Scientist: The target is a bacterial GatB/YqeY domain-containing protein, and the binder is a 68-residue minibinder.

Target sequence: MSLKSQLQSDLTEAMKARDEVKVATLRLLKAATMKFEVSGKEKVEATDDDVLKILKKEVKQRQDSIEQFEAGNRHDLAEIERKQLAVLEGYLPTQMNADELKAIVQAIITGTGTKSPSDMGKVMGLAMKKVAGQADGSMVREMVQKALTAL

Starting binder: SLEEAIAETVAAMRYLLKRDLAKARVAHDRRPDAGSEAAKRRLQRTLNRLRRDFPREVREFKRRARRP

Here is the predicted structure of the unmutated complex.
Amino acid sequence: MSLKSQLQSDLTEAMKARDEVKVATLRLLKAATMKFEVSGKEKVEATDDDVLKILKKEVKQRQDSIEQFEAGNRHDLAEIERKQLAVLEGYLPTQMNADELKAIVQAIITGTGTKSPSDMGKVMGLAMKKVAGQADGSMVREMVQKALTAL
Amino acid sequence: SLEEAIAETVAAMRYLLKRDLAKARVAHDRRPDAGSEAAKRRLQRTLNRLRRDFPREVREFKRRARRP
């Protein structure tokens, strides 16, 4: 089941449960996804990676709003944003720490028999697939570069 | 239906614009200057236009959503 379909299913269940905060939050995320799908020259179908990027953007937006409302002593508005943030965070994959990423990169290098920095593209491709959005792409690239240089 | 989803999407965009206006008002109250005033006024004008022209905005969004 796609992430987009899961979000629709969760919205339907939240409506049955009368979970007003989750309903409002998922409606906003669904709207952001639809806006993405129609924003370019041609309509597109959002992939799971697209939805994850949108989700991360929406999370960042709520974090920034909370900070700004708190700084302005608008704790009432910040609380609204916090409740929505908590719902969105439930959809984020657990982020990988540096030790976990290093282990993945080493396993790929060992498993492929990689011997040279010239294999950077191959190792990067496999590493990005393996982390599945649980690590920042620039962090993965840096880790791969370090590991290949140490050969 | 698709029409209901589009109307909800436009309504969601209006909600997010209200939040951005609230943020701009907070920023202006903390530091009243020409820049923060202009940002606040621009967001208010955009929100007023969306409210006034909601049926048109829904039709426009529907047209984009139905492109091949």

Where do they meet?

Colleague: On a mostly helical site. The binder's first helix runs from the target's L28, A31 and M34 to its F69 and G72. The second helix and tail lie by target V38 and the G40–K43 loop. These structures are computed, so every binding effect is a prediction rather than a measurement.

Scientist: With that binder as the baseline, do R19→E and R67→Y together affect binding?

Colleague: They seem to: predicted binding weakens sharply, with no reliable pose. First-helix R19 forms a salt bridge with target E81, which glutamate could repel. In the tail, R67 hydrogen-bonds to the target backbone at V38, G40 and K41. Either loss could matter.

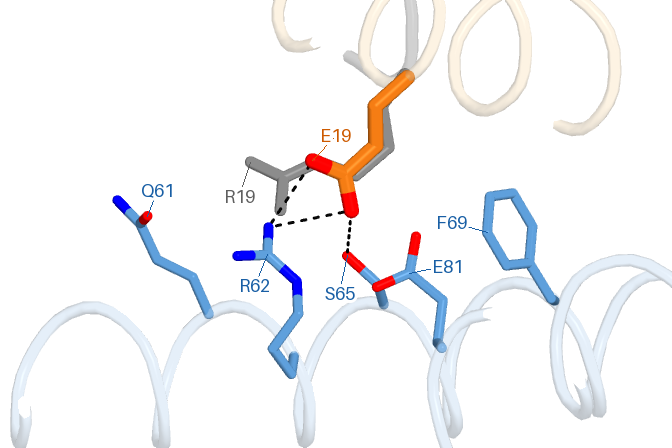
R19→E near target R62, F69 and E81, with the old side chain gray, the new one orange and target residues blue. Here and below, any dashes link polar atoms that lie close in one sampled model; a bond that most other predictions lack is treated as absent in the text.

Scientist: How does a candidate with Y15→N and R30→L compare?

Colleague: It is predicted to bind far more tightly and becomes the baseline. Position 15 gives up its contact with target L28. Leucine keeps arginine's packing on target A71 and G72, and may suit that small, uncharged patch better. Binder A5 replaces I6 and T9 against target M34, while binder E8 gains a salt bridge to target K30. Neither substitution can take sole credit.

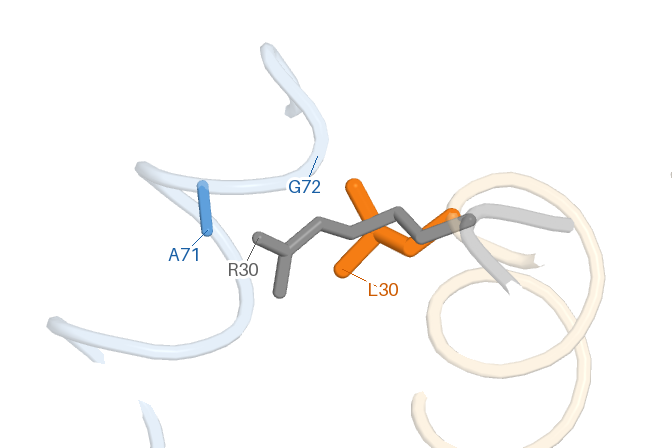
R30→L beside target A71 and G72.

Scientist: Could L16→M, R64→Y and R67→W weaken the interaction?

Colleague: Yes, probably greatly. Methionine still rests on target L28, and tyrosine on V38. However, second-helix R64's hydrogen bond to the target's S39 backbone disappears, as do R67's loop bonds. Aromatic bulk seems a poor replacement for those donors.

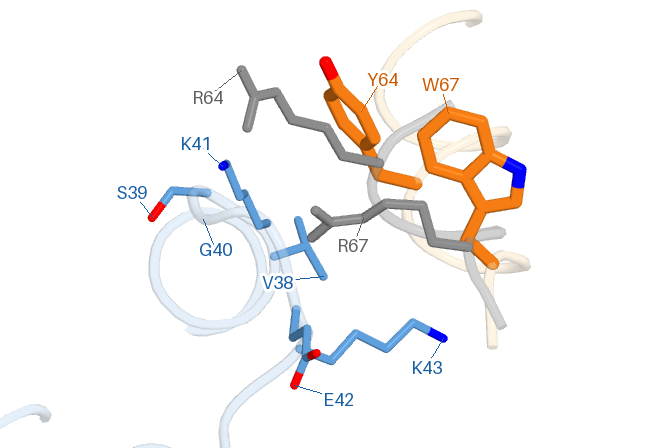
R67→W and R64→Y along target V38–K43.

Scientist: Briefly, what about E8→L, A27→L and L30→M?

Colleague: They badly impair predicted binding, leaving no dependable pose. Leucine cannot keep E8's salt bridge to target K30, and the other substitutions alter side chains facing target Q68, A71 and G72.

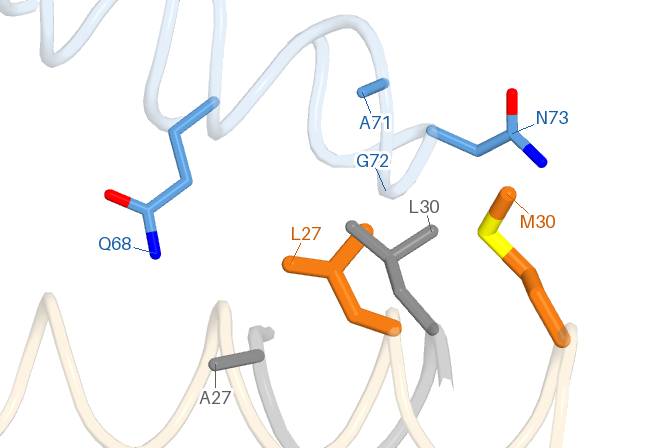
L30→M and A27→L near target Q68, A71 and G72, with the variant laid onto the baseline pose.

Scientist: What's the verdict on K23→Y with V26→Y?

Colleague: Unfavorable: weaker predicted binding. Both first-helix tyrosines touch target F69, but K23's hydrogen bonds to target S65 and Q68 go. Binder A22 also leaves target F69, and L30 leaves A71, suggesting that the rings crowd this stretch.

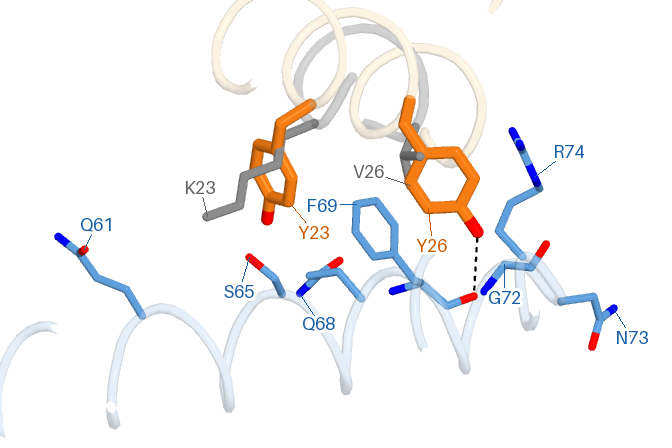
K23→Y and V26→Y near target S65, Q68, F69 and R74.

Scientist: Is V26→Y with R67→Y enhancing, neutral or detrimental?

Colleague: Strongly detrimental in the prediction, with no trustworthy pose. The pair replaces a compact contact on target Q68 and F69 and removes the arginine holding the target's loop, so both ends may suffer.

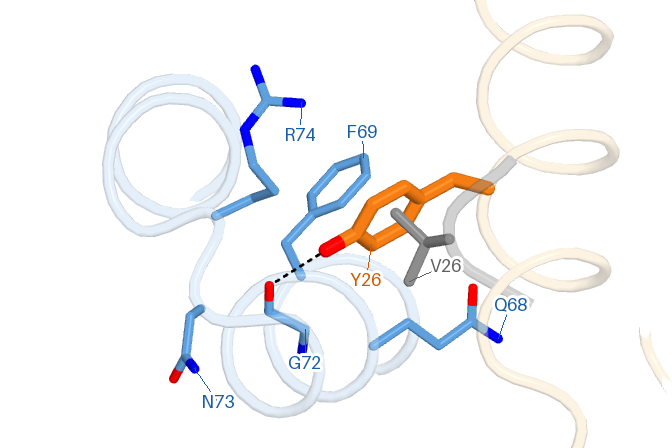
V26→Y near target Q68, F69 and R74.

Scientist: Tell me whether A12→P, L16→N and K23→L affect binding.

Colleague: They appear to weaken it greatly, and no convincing pose emerges. A12 grazes target R27, L28 and A31 from within the first helix, which proline could distort. L16's packing on target L28 and K23's hydrogen bonds are also at stake.

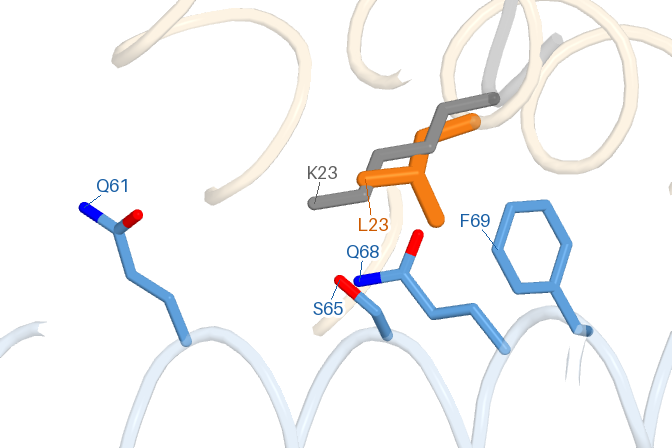
K23→L near target S65, Q68 and F69.

Scientist: Describe how K23→Y, L30→Y and A65→Y compare with the baseline.

Colleague: That candidate is expected to bind much more weakly, and its placement is uncertain. Rings at 23 and 30 may crowd the target's S65–G72 stretch, while another could disturb A65's backbone hydrogen bond to target K43.

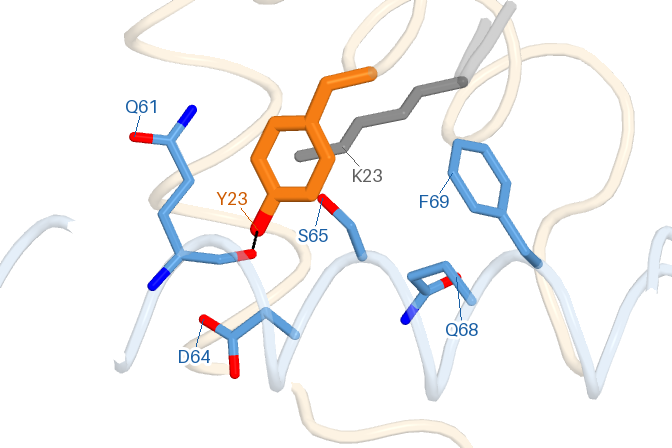
K23→Y beside target S65, Q68 and F69.

Scientist: Might A27→G, R64→S and R67→Q weaken the interaction?

Colleague: Very likely, and severely; the pose is unresolved. Shorter side chains may not reach the target's V38–K41 backbone as the arginines do, and glycine could loosen the first helix near target Q68.

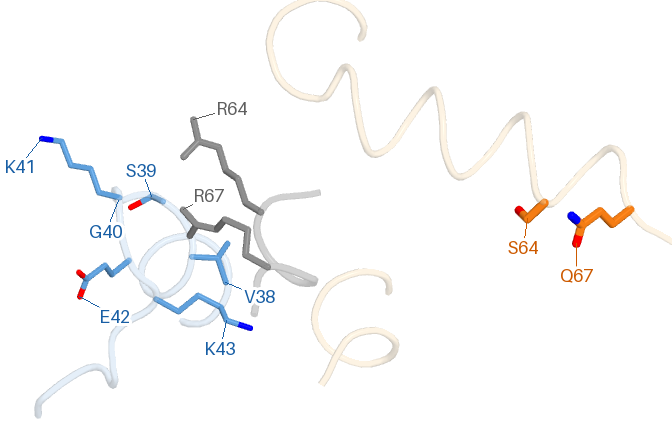
R67→Q and R64→S along target V38–K43, with the variant laid onto the baseline pose.

Scientist: In short, L2→I, A22→K and R64→K?

Colleague: No real predicted effect, so the baseline stays. Position 2 still brushes target M34, and position 22 trades target F69 for L77. K64 keeps the packing on target V38 without the S39 hydrogen bond, suggesting that bond is dispensable here.

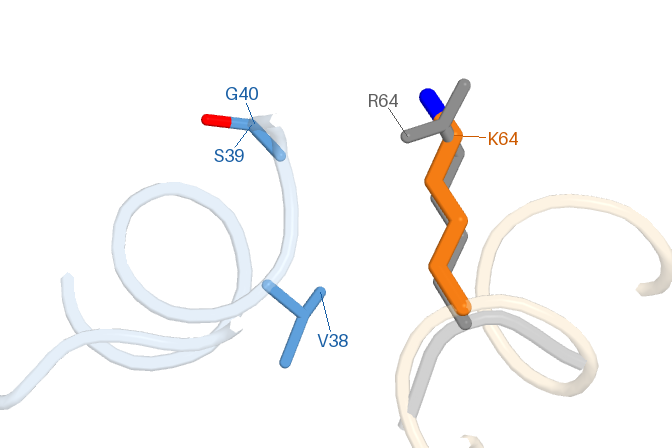
R64→K beside target V38, S39 and G40.

Scientist: And the verdict on L2→K, R19→E and R67→Q?

Colleague: Unfavorable: modeled binding is weaker. E19 gains a salt bridge to target R62 and a hydrogen bond to S65, but faces E81's like charge. K2 sits near the target's positive K43. Q67 retains the backbone bond to K43 but loses those to V38, G40 and K41.

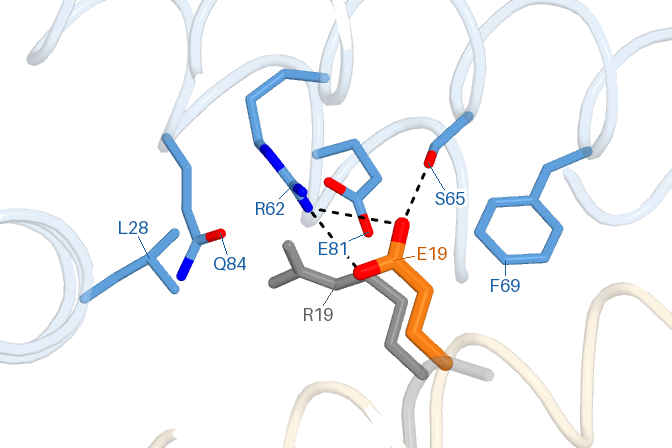
R19→E among target R62, S65, F69 and E81.

Scientist: How would you classify E8→K, T9→M and R19→V?

Colleague: As very detrimental to predicted affinity, with no settled pose. Neither K8 nor V19 can keep the salt bridges to target K30 and E81. Methionine also adds bulk where T9 meets target A31 and K35.

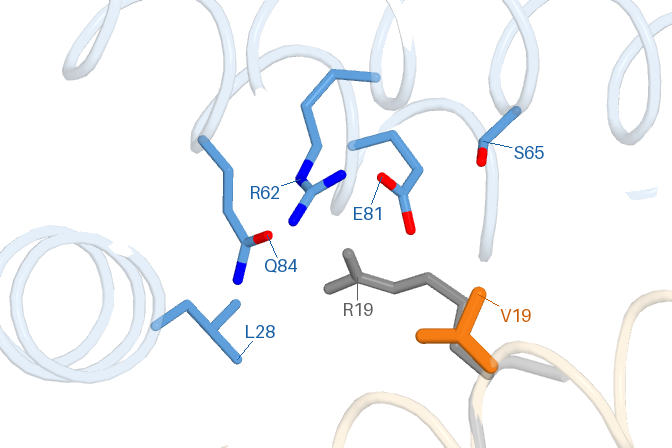
R19→V near target R62, E81 and Q84, with the variant laid onto the baseline pose.

Scientist: Do A12→I, K23→Q and R67→E change binding?

Colleague: Apparently: predicted binding falls steeply, without a credible pose. Glutamate cannot donate R67's side-chain hydrogen bonds to the target's loop. That may mask whatever isoleucine does near target L28, or glutamine near S65.

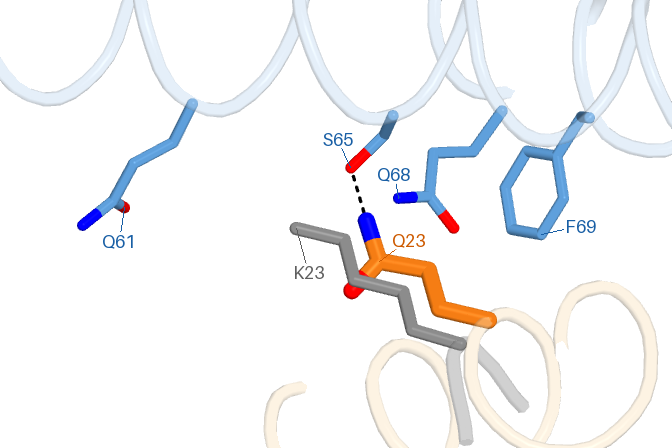
K23→Q near target S65, Q68 and F69.

Scientist: How does T9→L with R67→V measure up?

Colleague: Its modeled binding is far weaker. L9 keeps target A31 but loses K35, as does binder M13, and E8 switches from target K30 to R27. V67 only skims target K43, its side chain unable to hydrogen-bond.

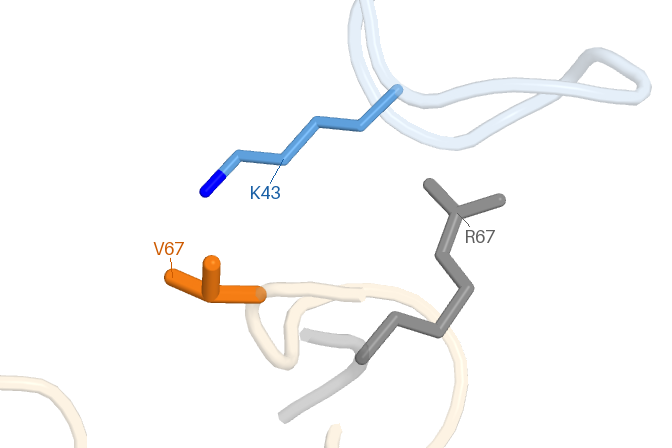
R67→V near target K43, with the old binder laid onto the new pose.

Scientist: Could L16→D, A39→G and K62→L weaken things?

Colleague: Unlikely; binding should stay similar, and the baseline stands. D16 lets go of target L28, but binder N15 takes up that contact, perhaps compensating. Second-helix positions 39 and 62 have no lasting target contact before or after.

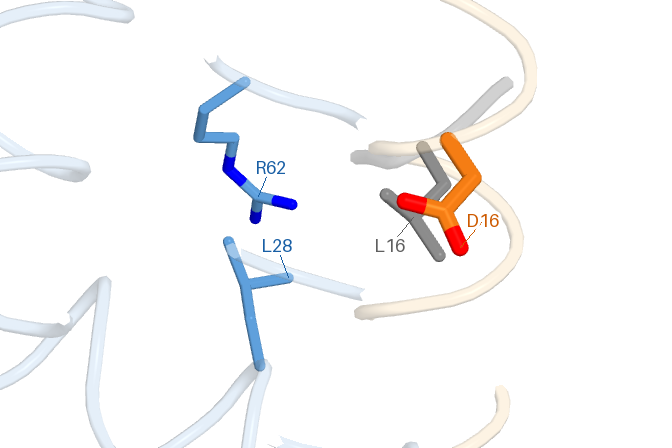
L16→D near target L28 and R62.

Scientist: Briefly, M13→F, L30→Q and A65→Q?

Colleague: They heavily impair predicted binding, and the pose is unclear. Phenylalanine may fit poorly where M13 lies against target K35. The glutamines put polar groups by target A71 and K43, though the contacts cannot identify the cause.

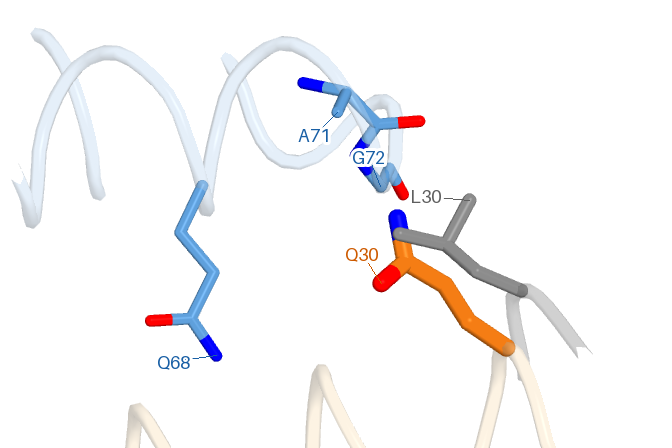
L30→Q beside target Q68, A71 and G72.

Scientist: What's your verdict on L16→F, A22→M and R67→L?

Colleague: Unfavorable: much weaker predicted binding. M22 keeps target F69 and adds L77, but F16 leaves L28 and L67 loses the loop entirely. The added hydrophobic contact seems insufficient compensation.

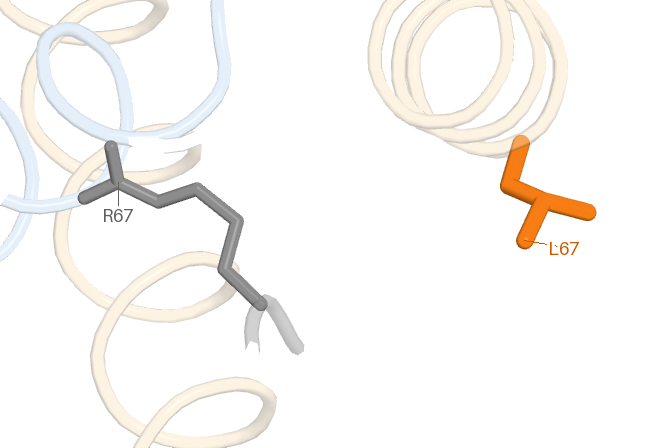
R67→L, with the old binder laid onto the new pose and no target residue close enough to draw.

Scientist: Classify L2→Y, R64→Q and R67→E for me.

Colleague: Highly detrimental, by prediction. Y2 merely grazes target M34 and K43, while Q64 and E67 disengage. Binder F61 loses target K35, and A65 its bond to K43, suggesting that the arginines help seat the second helix.

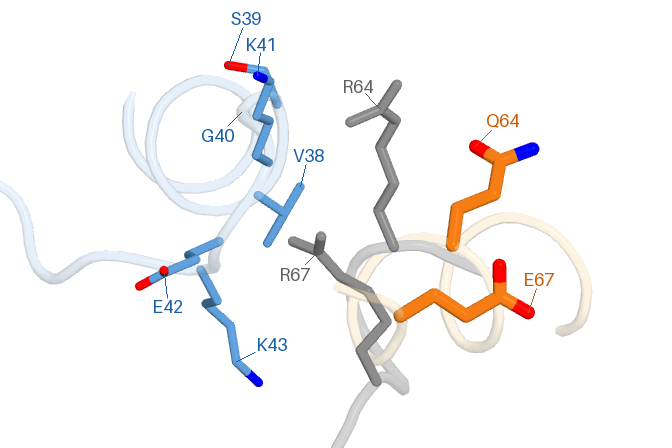
R67→E and R64→Q along target V38–K43.

Scientist: Tell me whether A12→V, L16→N and K23→L affect binding.

Colleague: They seem to: predicted binding improves, making this the baseline. V12 packs against target R27, L28 and A31, which alanine only brushed, while N16 eases off L28. L23 keeps lysine's packing on target S65, Q68 and F69 without its hydrogen bonds. Binder R19 gains bonds to target S65 and the Q61 backbone. The earlier proline candidate differs only at position 12, so valine is clearly preferred to proline, although the gain over the previous baseline belongs to the trio.

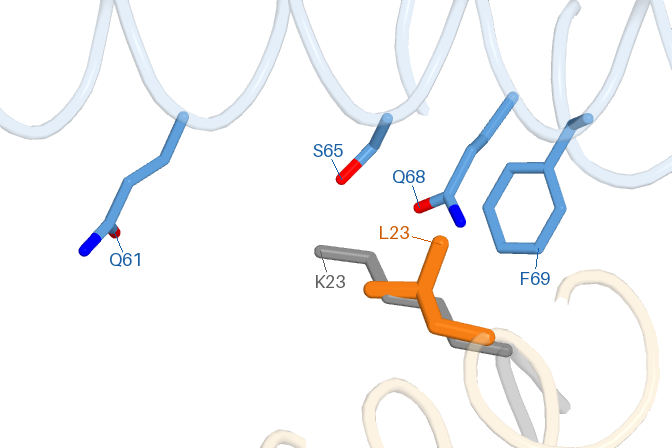
K23→L against target S65, Q68 and F69.

Scientist: Which design comes out best overall?

Colleague: That one, carrying Y15→N, R30→L, A12→V, L16→N and K23→L. It has a confidently modeled interface and is predicted to bind far better than the starting binder.

Final binder: SLEEAIAETVAVMRNNLKRDLALARVAHDLRPDAGSEAAKRRLQRTLNRLRRDFPREVREFKRRARRP

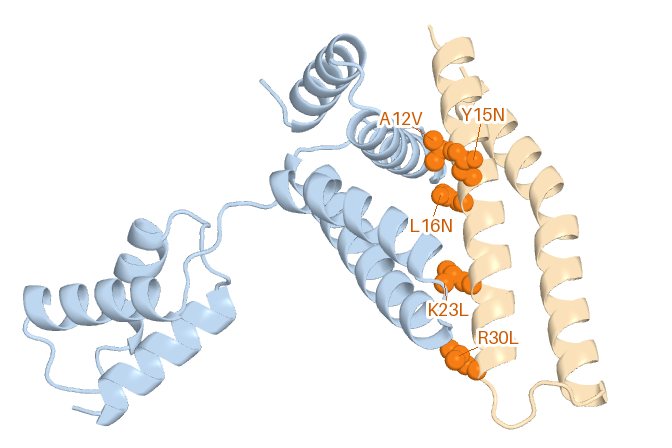
The final complex, with the target pale blue, the binder pale orange and side chains that differ from the start as orange spheres.

Scientist: So what does this target want from a binder?

Colleague: The predictions favor modest aliphatic side chains along the first helix: V12 against target R27, L28 and A31, L23 and V26 against Q68 and F69, and L30 against A71. Binder A5, T9, M13 and F61 cover the target's A31–V38 stretch. Charged partners flank this packing, with binder E8 meeting target K30 and R19 meeting E81.

At the target's loop, they favor arginine at binder position 67 to donate hydrogen bonds to the backbone. Every candidate replacing it fares worse, though always alongside other substitutions. Position 64 seems to need a long basic side chain on target V38, while position 16 tolerates small polar residues. The predictions argue against proline at 12, tyrosines at 23, 26 and 30, and giving up either salt bridge.